# A minibinder against bacterial ornithine carbamoyltransferase

The binder covered a surface of loops, helices and a short strand on bacterial ornithine carbamoyltransferase, where nonpolar side chains lay among glutamates, an aspartate and arginines.

Target sequence: MMDLITLKTWSSNQVIETIEDGLAIKTEPERYKEALQGQTLAMLFQKTSTRTRASFEVGMTQLGGHAMYLDWRATNFQLADLKDEAQVLSRYADGIMARMMSHDDLLKLAGGAEVPVLNGCCDRYHPCQALGDLMTMKEVRGTLNGLHLAYVGVLNNVCNSLIAACIKTGVRITTVTPEVNGPSEDPDLMSEARVSGLLEETLDLSTAVATADFLYTDTWIDMEFFLDPAYEEEKSRRIEAFIPFQINEDLLAKTEAMVMHCLPAHKGYEVSEGVMASPRCVAVDQAENRMHIQKAILVRLLG

Starting binder, 75 residues: VSVEEAAEAARRGNGAEALNGDSKLSGQVVLLARRMASEGQRDDAIKILEWLRDEDPDKQIRLHASMALKRALNQ

This is the structural model for those sequences.
């Protein structure tokens, strides 16, 4: 039984083959319309996400299966042992996708599950996003060979998963991360990435964009805190610290890179409105490919 | 001057000459100190970051050092 909790535990071949499968599914969806016929994915959400729910639910439908939505507030998971509840749920479903706030709680759930577990996003990793992003890069350029990704933002769960995906596929990655999200910190991943020779770490944005094929950013402040009045002073401080790292028209004039963003975007903060609207921005293609790559993941794990 | 030599100068409170207002080098020292804190050299990292927060001529470097320091102190 194989899980997807983090790309750190997948081989290079598993990562590469899954990206190729995502492209094949996108190109010839009819060939896969019964690939998971009669199978049920349980979708457990501790933190809501419209795109995650929609892409998994529609993806399972397109594979001939079913996705069952479970809201954390309406389940026994917060009242009971996560391992026991996962074991029981395994008797009803063929796989579990869990979007949990804590990586440690996801590991407890996976320890009890008797069916494949997919990490729908936790505080440390977002593997489906990273796989979909590399699928998009390959779609745009025809190959991952020789590509250079520059990530600009908070060293967070998305960044970790991009680092893992890049080192497994031979893609160079430069990180420009003025701040770190504490719960996302993974010294072992960073050590592995440094040893690979594929990771560059800098605070110099101009160096990062000089040879980048793709410029990737993410929100400076999570959406649930962005409008919270209690967070206003911290928000202002973070904006001041990050404003020099905005992906804007002046920056794009200095590079040929395509722009990526995992969405939702705070236009005018990490990325300008003009850049988001530019034909050089592939954020919407990234969002579409979330569904296609997740279908490939589901076929690999459940099929 | 290497990143490691500049970091050592900052740790001893004498980073101004080694860094010479070079914000690229200062940024590299912030990242090295951040790594040091995560790898068990927390006390040395704190000294480096305190100097950068207080003494680096570049406001952005001071901001980044301040945030890295806050994290190191909370570990």
């Amino acid at each position: 039984m194989m899980d997807l909790i983090t790309l750190k535990t997948w081989s290079s071949n598993q990562v590469i083959e899954t990206i190729e499968d995502g492209l094949a599914i996108k190109t010839e969806p009819e060939r896969y319309k019964e690939a998971l016929q009669g199978q049920t994915l349980a979708m457990l959400f501790q933190k809501t996400s419209t795109r995650t729910r929609a892409s998994f639910e529609v993806g399972m439908t397109q594979l001939g299966g079913h996705a069952m939505y479970l809201d954390w507030r309406a389940t026994n998971f917060q009242l009971a042992d996560l391992k026991d509840e996962a074991q029981v749920l395994s008797r009803y479903a063929d796989g579990i996708m869990a979007r949990m706030m804590s990586h440690d709680d996801l590991l407890k759930l996976a320890g009890g599950a008797e069916v494949p577990v997919l990490n729908g996003c936790c505080d440390r990793y977002h593997p489906c996003q990273a796989l979909g992003d590399l699928m998009t890069m390959k779609e745009v350029r025809g190959t991952l060979n020789g590509l250079h990704l520059a990530y600009v933002g908070v060293l967070n769960n998305v960044c970790n998963s991009l680092i893992a995906a890049c080192i497994k596929t031979g893609v160079r990655i430069t990180t420009v991360t003025p701040e770190v999200n504490g719960p996302s910190e993974d010294p072992d991943l960073m050590s592995e990435a440094r040893v690979s020779g594929l990771l560059e770490e800098t605070l110099d944005l101009s160096t990062a964009v000089a040879t980048a094929d793709f410029l990737y950013t993410d929100t400076w402040i999570d959406m649930e805190f962005f409008l919270d009045p209690a967070y206003e002073e911290e928000k202002s401080r973070r904006i001041e610290a990050f404003i020099p790292f905005q992906i804007n028209e002046d920056l794009l004039a200095k590079t040929e890179a395509m722009v990526m963003h995992c969405l939702p975007a705070h236009k005018g903060y990490e990325v300008s409105e003009g850049v988001m609207a530019s034909p050089r921005c592939v954020a919407v293609d990234q969002a579409e490919n979330r569904m296609h790559i997740q279908k490939a993941i589901l076929v690999r794990l459940l099929g | 001057v290497s990143v490691e030599e500049a970091a050592e100068a900052a740790r001893r409170g004498n980073g101004a000459e080694a860094l010479n207002g070079d914000s690229k080098l200062s940024g590299q020292v912030v990242l090295l100190a951040r790594r040091m804190a995560s790898e068990g050299q927390r006390d040395d990292a704190i000294k480096i970051l305190e100097w950068l927060r207080d003494e680096d001529p570049d406001k952005q470097i001071r901001l980044h050092a301040s945030m890295a320091l806050k994290r190191a102190l909370n570990q």

All structures, and all gains or losses in binding, were computed rather than measured. Each mutant was made from the working design, the best one up to that point, and compared with it. Substitutions always refer to the binder.

## The nonpolar patch and the flank around target Arg194

His64→Phe, in helix 5, gave stronger predicted binding. Histidine had rested against target Pro178, Leu203, Ala241 and Phe245, and phenylalanine kept all but Ala241. A ring without polar nitrogens probably suited these hydrophobic neighbors better. Binder Gln60 also gained a hydrogen bond to the target's Ala241 backbone, and binder Lys70 a salt bridge to target Glu234. Phe64 was carried forward.

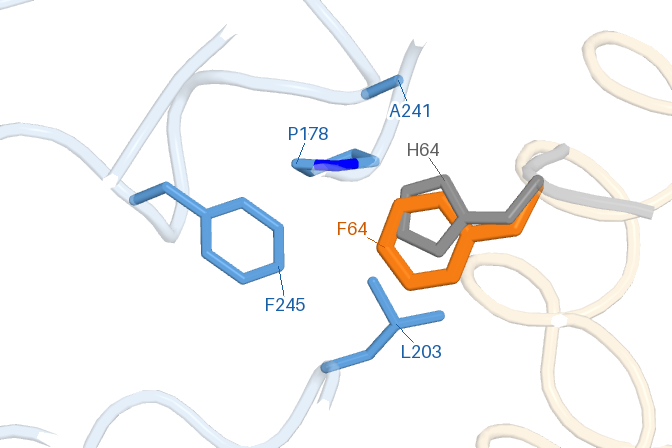
His64→Phe beside target Pro178, Leu203, Ala241 and Phe245, with the old side chain gray, the new one orange and target residues blue. Here and below, any dashes link polar atoms that lie close in one sampled model; only those that persist from model to model count as bonds in the text.

Glu39→Lys, in helix 3, ranked far worse. Glutamate had formed a salt bridge with target Arg194, and the mutant could not be placed reliably on the target. Reversing the charge likely turned attraction into repulsion.

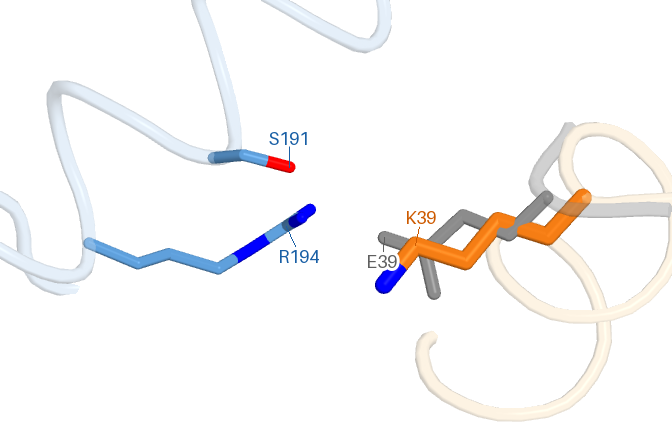
Glu39→Lys with target Ser191 and Arg194.

The calculation strongly disfavored Arg35→Met/Gln60→Tyr. Arg35, in helix 3, had lain against target Arg194 despite their like charges, while Gln60 had bonded to the target's Ala241 backbone and touched its Pro244. No dependable binding mode emerged, and the effects of the two substitutions could not be separated.

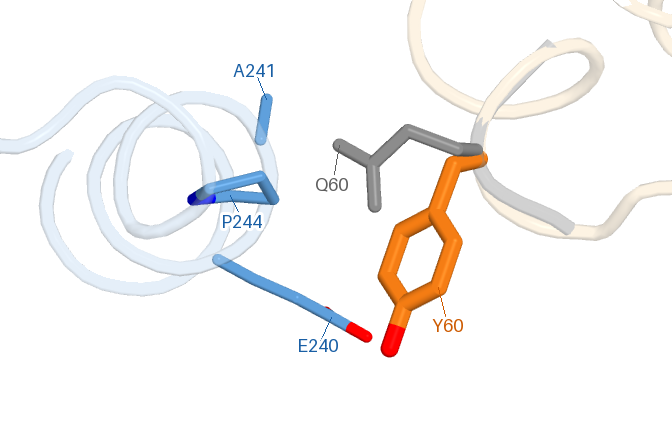
Gln60→Tyr, overlaid on the earlier design's pose, with target Glu240, Ala241 and Pro244.

With Arg34→Phe, predicted affinity decreased sharply. This helix 3 arginine had hydrogen-bonded to both the backbone and side chain of target Thr177 and leaned on target Val180. Phenylalanine cannot donate those bonds, which may explain why the mutant's placement became uncertain.

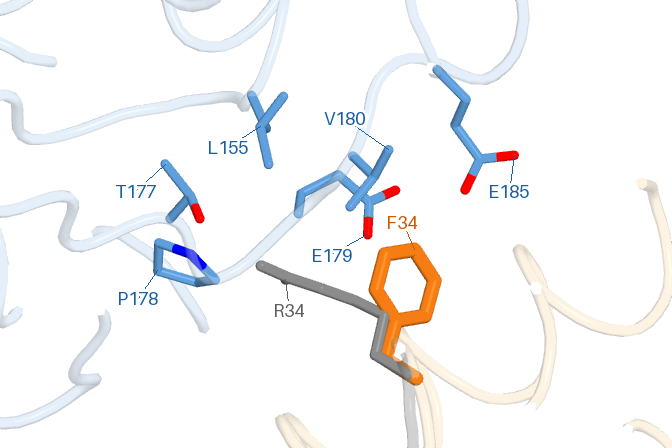
Arg34→Phe, overlaid on the earlier design's pose, near target Thr177, Pro178 and Val180.

Phe64→Pro made predicted binding much weaker. Proline still met target Pro178 and Leu203 but no longer reached Phe245, and the binder lost the Gln60 hydrogen bond and Lys70 salt bridge. Being small and lacking a backbone NH, proline probably both underfilled the patch and strained helix 5.

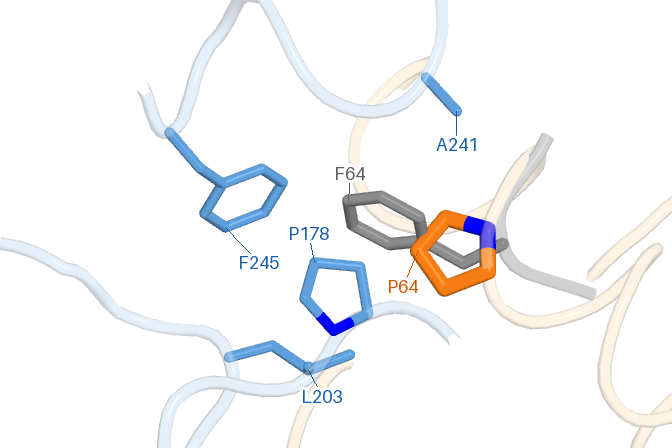
Phe64→Pro with target Pro178, Leu203, Ala241 and Phe245.

Phe64→Gln ranked worse. Glutamine only grazed target Leu203 and Phe245 and lost contact with Pro178. A flexible, polar amide seemed a poor replacement for a broad hydrophobic ring.

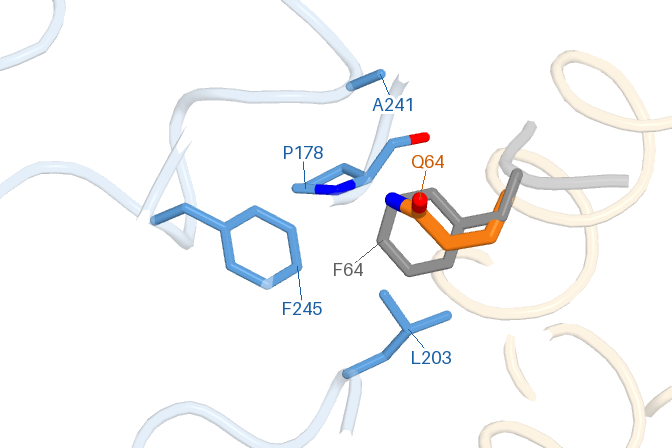
Phe64→Gln with target Pro178, Leu203, Ala241 and Phe245.

## The target's Thr177 loop and its surroundings

Arg34→Lys/Glu39→Asp was strongly disfavored by the calculation. Both charges were preserved, yet no convincing complex was modelled. Lysine may not reproduce arginine's hydrogen bonds to target Thr177, and the shorter aspartate may fall short of target Arg194. Either or both could have been responsible.

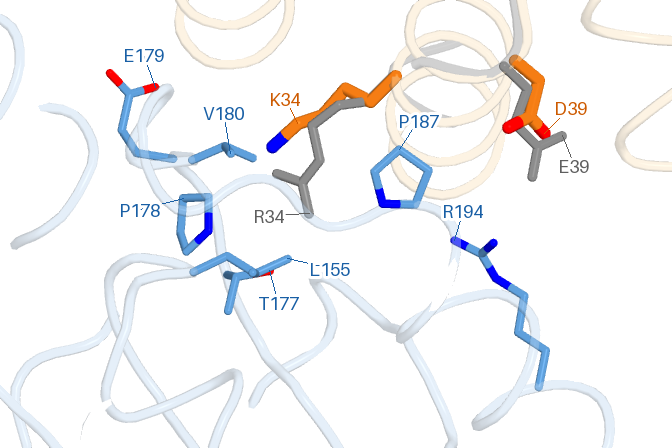
Arg34→Lys/Glu39→Asp, overlaid on the earlier design's pose, with target Thr177, Val180 and Arg194.

Predicted affinity decreased with Lys24→Arg/Met67→His. In helix 3, Arg24 kept the salt bridge to target Asp204 and added packing against it. In helix 5, Met67 had touched target Glu179 and Ala241; histidine gave up Ala241 but hydrogen-bonded to the target's Glu179 and Val180 backbone. Binder Gln60 lost its hydrogen bond. The new polar contacts may not have repaid these losses, although neither substitution was tested alone.

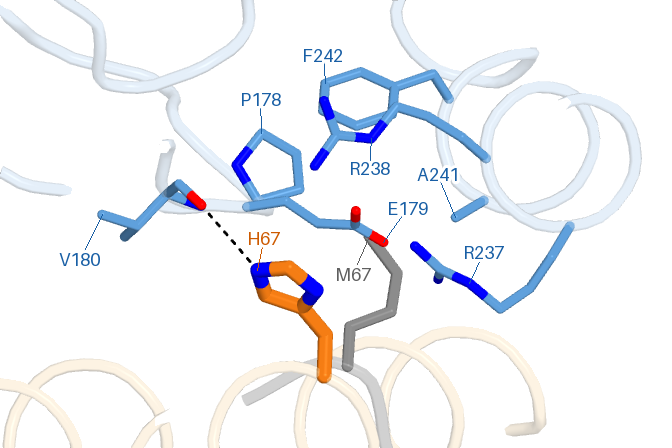
Met67→His near target Glu179, Val180 and Ala241.

Arg34→Met ranked far below the working design. Methionine is long and flexible like arginine, but lacks the charged group that bonded to target Thr177, and the mutant had no well-defined position on the target. Together with the phenylalanine and lysine mutants, this suggested a need for the guanidinium group itself.

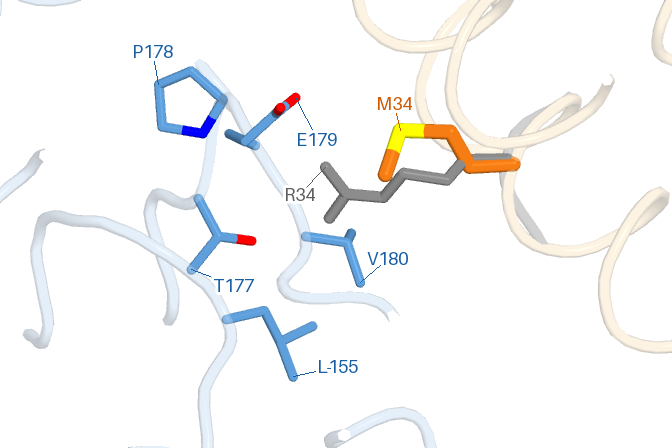
Arg34→Met, overlaid on the earlier design's pose, near target Leu155, Thr177 and Val180.

For Arg35→Tyr/Phe64→Tyr, predicted binding was much weaker. Tyr35 still lay against target Arg194, and Tyr64 covered target Pro178, Leu203, Ala241 and Phe245. However, the binder's Glu39 salt bridge and Gln60 hydrogen bond both disappeared. Those losses, or the cost of putting a hydroxyl by a nonpolar patch, could explain the result, but neither tyrosine could be singled out.

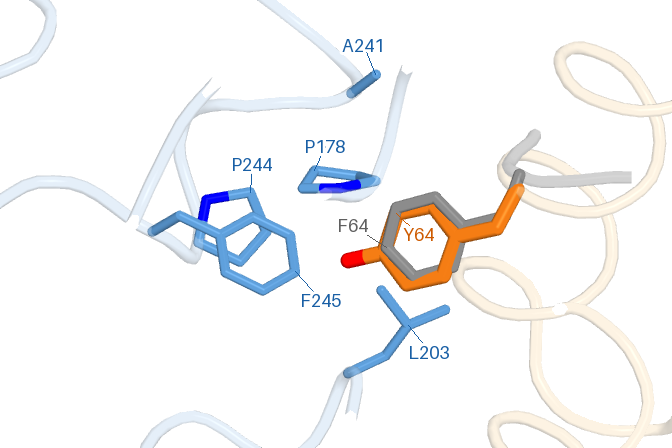
Phe64→Tyr with target Pro178, Leu203, Ala241, Pro244 and Phe245.

## The target's Glu185 edge, strand and Ala241 helix

Arg71→Asn, in helix 5, increased predicted affinity. Arginine had touched target Val180 and formed a salt bridge with target Glu185, whereas asparagine simply hydrogen-bonded to Glu185. Binder Met67 gained packing against target Pro178, and binder Lys70 against target Glu234. The shorter side chain may have let the helix settle more snugly. Asn71 joined Phe64 in the working design.

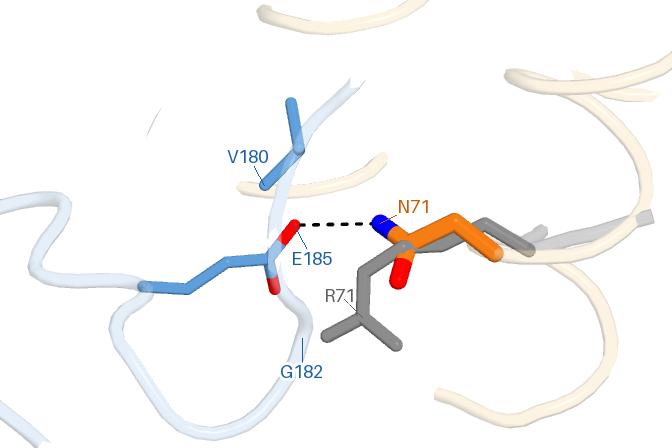
Arg71→Asn with target Val180, Gly182 and Glu185.

Leu31→Asn/Phe64→Gln ranked far worse. Leu31, in helix 3, had lain along target Glu201, Thr202 and Leu203, while Phe64 had covered the nonpolar patch. With both made polar, the complex could not be modelled with confidence. Gln64 alone had been less damaging in the previous working design, so Asn31 probably added to the loss.

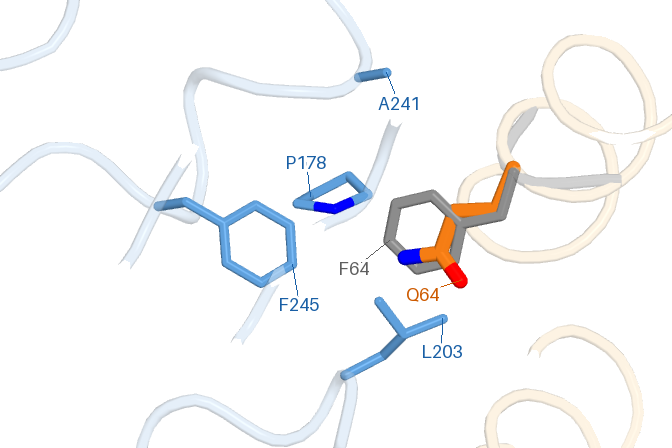
Phe64→Gln, overlaid on the earlier design's pose, with target Pro178, Leu203, Ala241 and Phe245.

Leu49→Phe/Gln75→Met was favored by the calculation. Position 49, in helix 4, had no persistent target contact with either side chain, and position 75, at the binder's C-terminus, only brushed target Glu185 before and after. Binder Lys70 lost its packing against target Glu234 and came near the like-charged target Arg237. These contacts did not explain the gain. Both substitutions were carried forward.

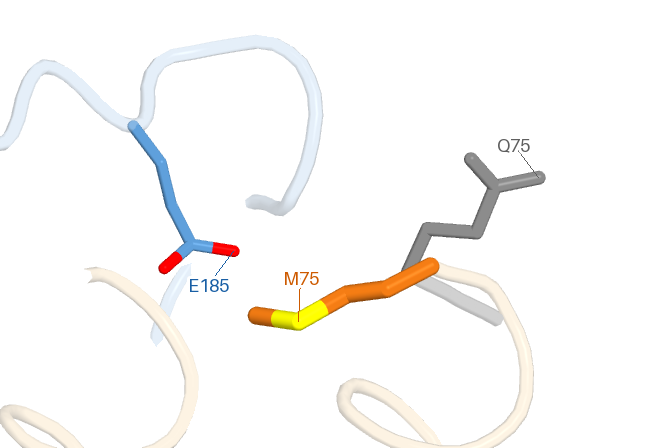
Gln75→Met with target Glu185.

Predicted affinity fell steeply with Leu31→Glu/Leu63→Phe. Leu31 had covered the target's Glu201 to Leu203 stretch, and Leu63, in helix 5, had rested on target Glu240 and Ala241. No reliable bound arrangement was found. A carboxylate beside target Glu201 may have been repelled, or the larger ring may have crowded the target helix.

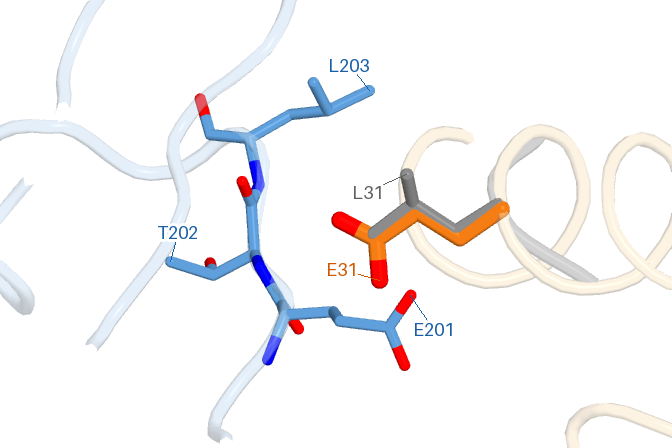
Leu31→Glu, overlaid on the earlier design's pose, with target Glu201, Thr202 and Leu203.

Met67→Phe left predicted binding about the same. Both side chains touched target Glu179, Arg237 and Ala241, with phenylalanine exchanging target Pro178 for Arg238. Binder Gln60 shifted its hydrogen bond from the backbone of target Ala241 to that of Glu240. The exchanges appeared to balance, and the working design kept Met67.

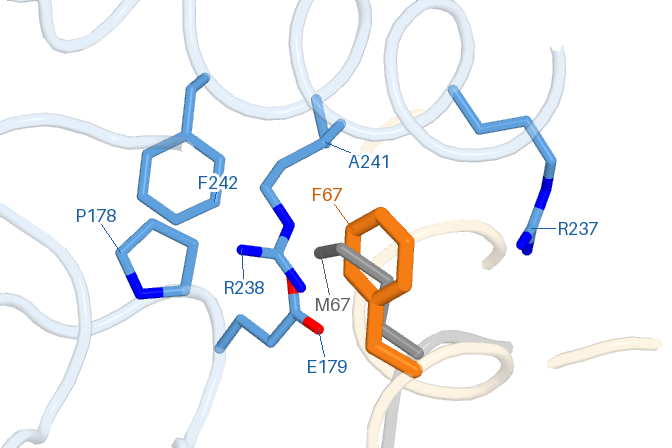
Met67→Phe near target Pro178, Glu179, Arg237, Arg238 and Ala241.

## The interface as a whole

The best design carried Leu49→Phe/His64→Phe/Arg71→Asn/Gln75→Met. It ranked far better than the starting binder, and its interface was predicted with confidence.

Final sequence: VSVEEAAEAARRGNGAEALNGDSKLSGQVVLLARRMASEGQRDDAIKIFEWLRDEDPDKQIRLFASMALKNALNM

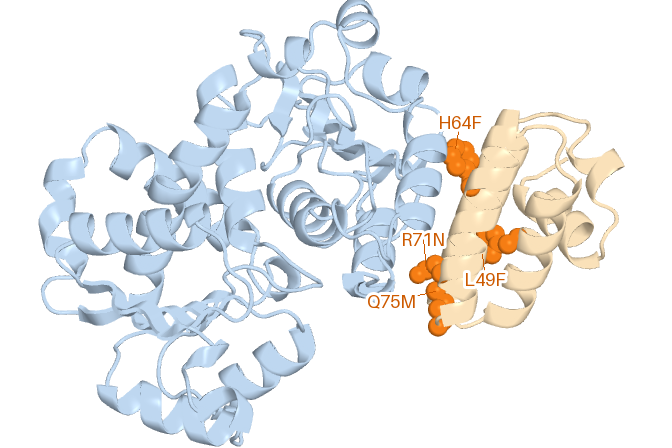
The final complex, with the target pale blue, the binder pale orange and side chains that differ from the start as orange spheres.

The predictions favored a hydrophobic center, with binder Phe64 on target Pro178, Leu203 and Phe245, and binder Val30 and Leu31 also against Leu203. Nearby, binder Leu63 covered target Glu240 and Ala241, and position 67 accepted either methionine or phenylalanine.

Around that center, they favored specific polar partners: arginine at binder position 34 for target Thr177, glutamate at 39 for target Arg194, and asparagine rather than arginine at 71 for target Glu185. The salt bridges of binder Lys24, Lys59 and Lys70 and the hydrogen bond from Gln60 completed the interface, though their individual value was not isolated. Phe49 and Met75 were favored as a pair, for no evident interface reason.

The calculations disfavored proline or glutamine at 64, nonpolar replacements at 34 and charge reversal at 39. On the less direct evidence of double mutants, they also argued against polar residues at 31, and against assuming that a side chain of the same charge would preserve a contact.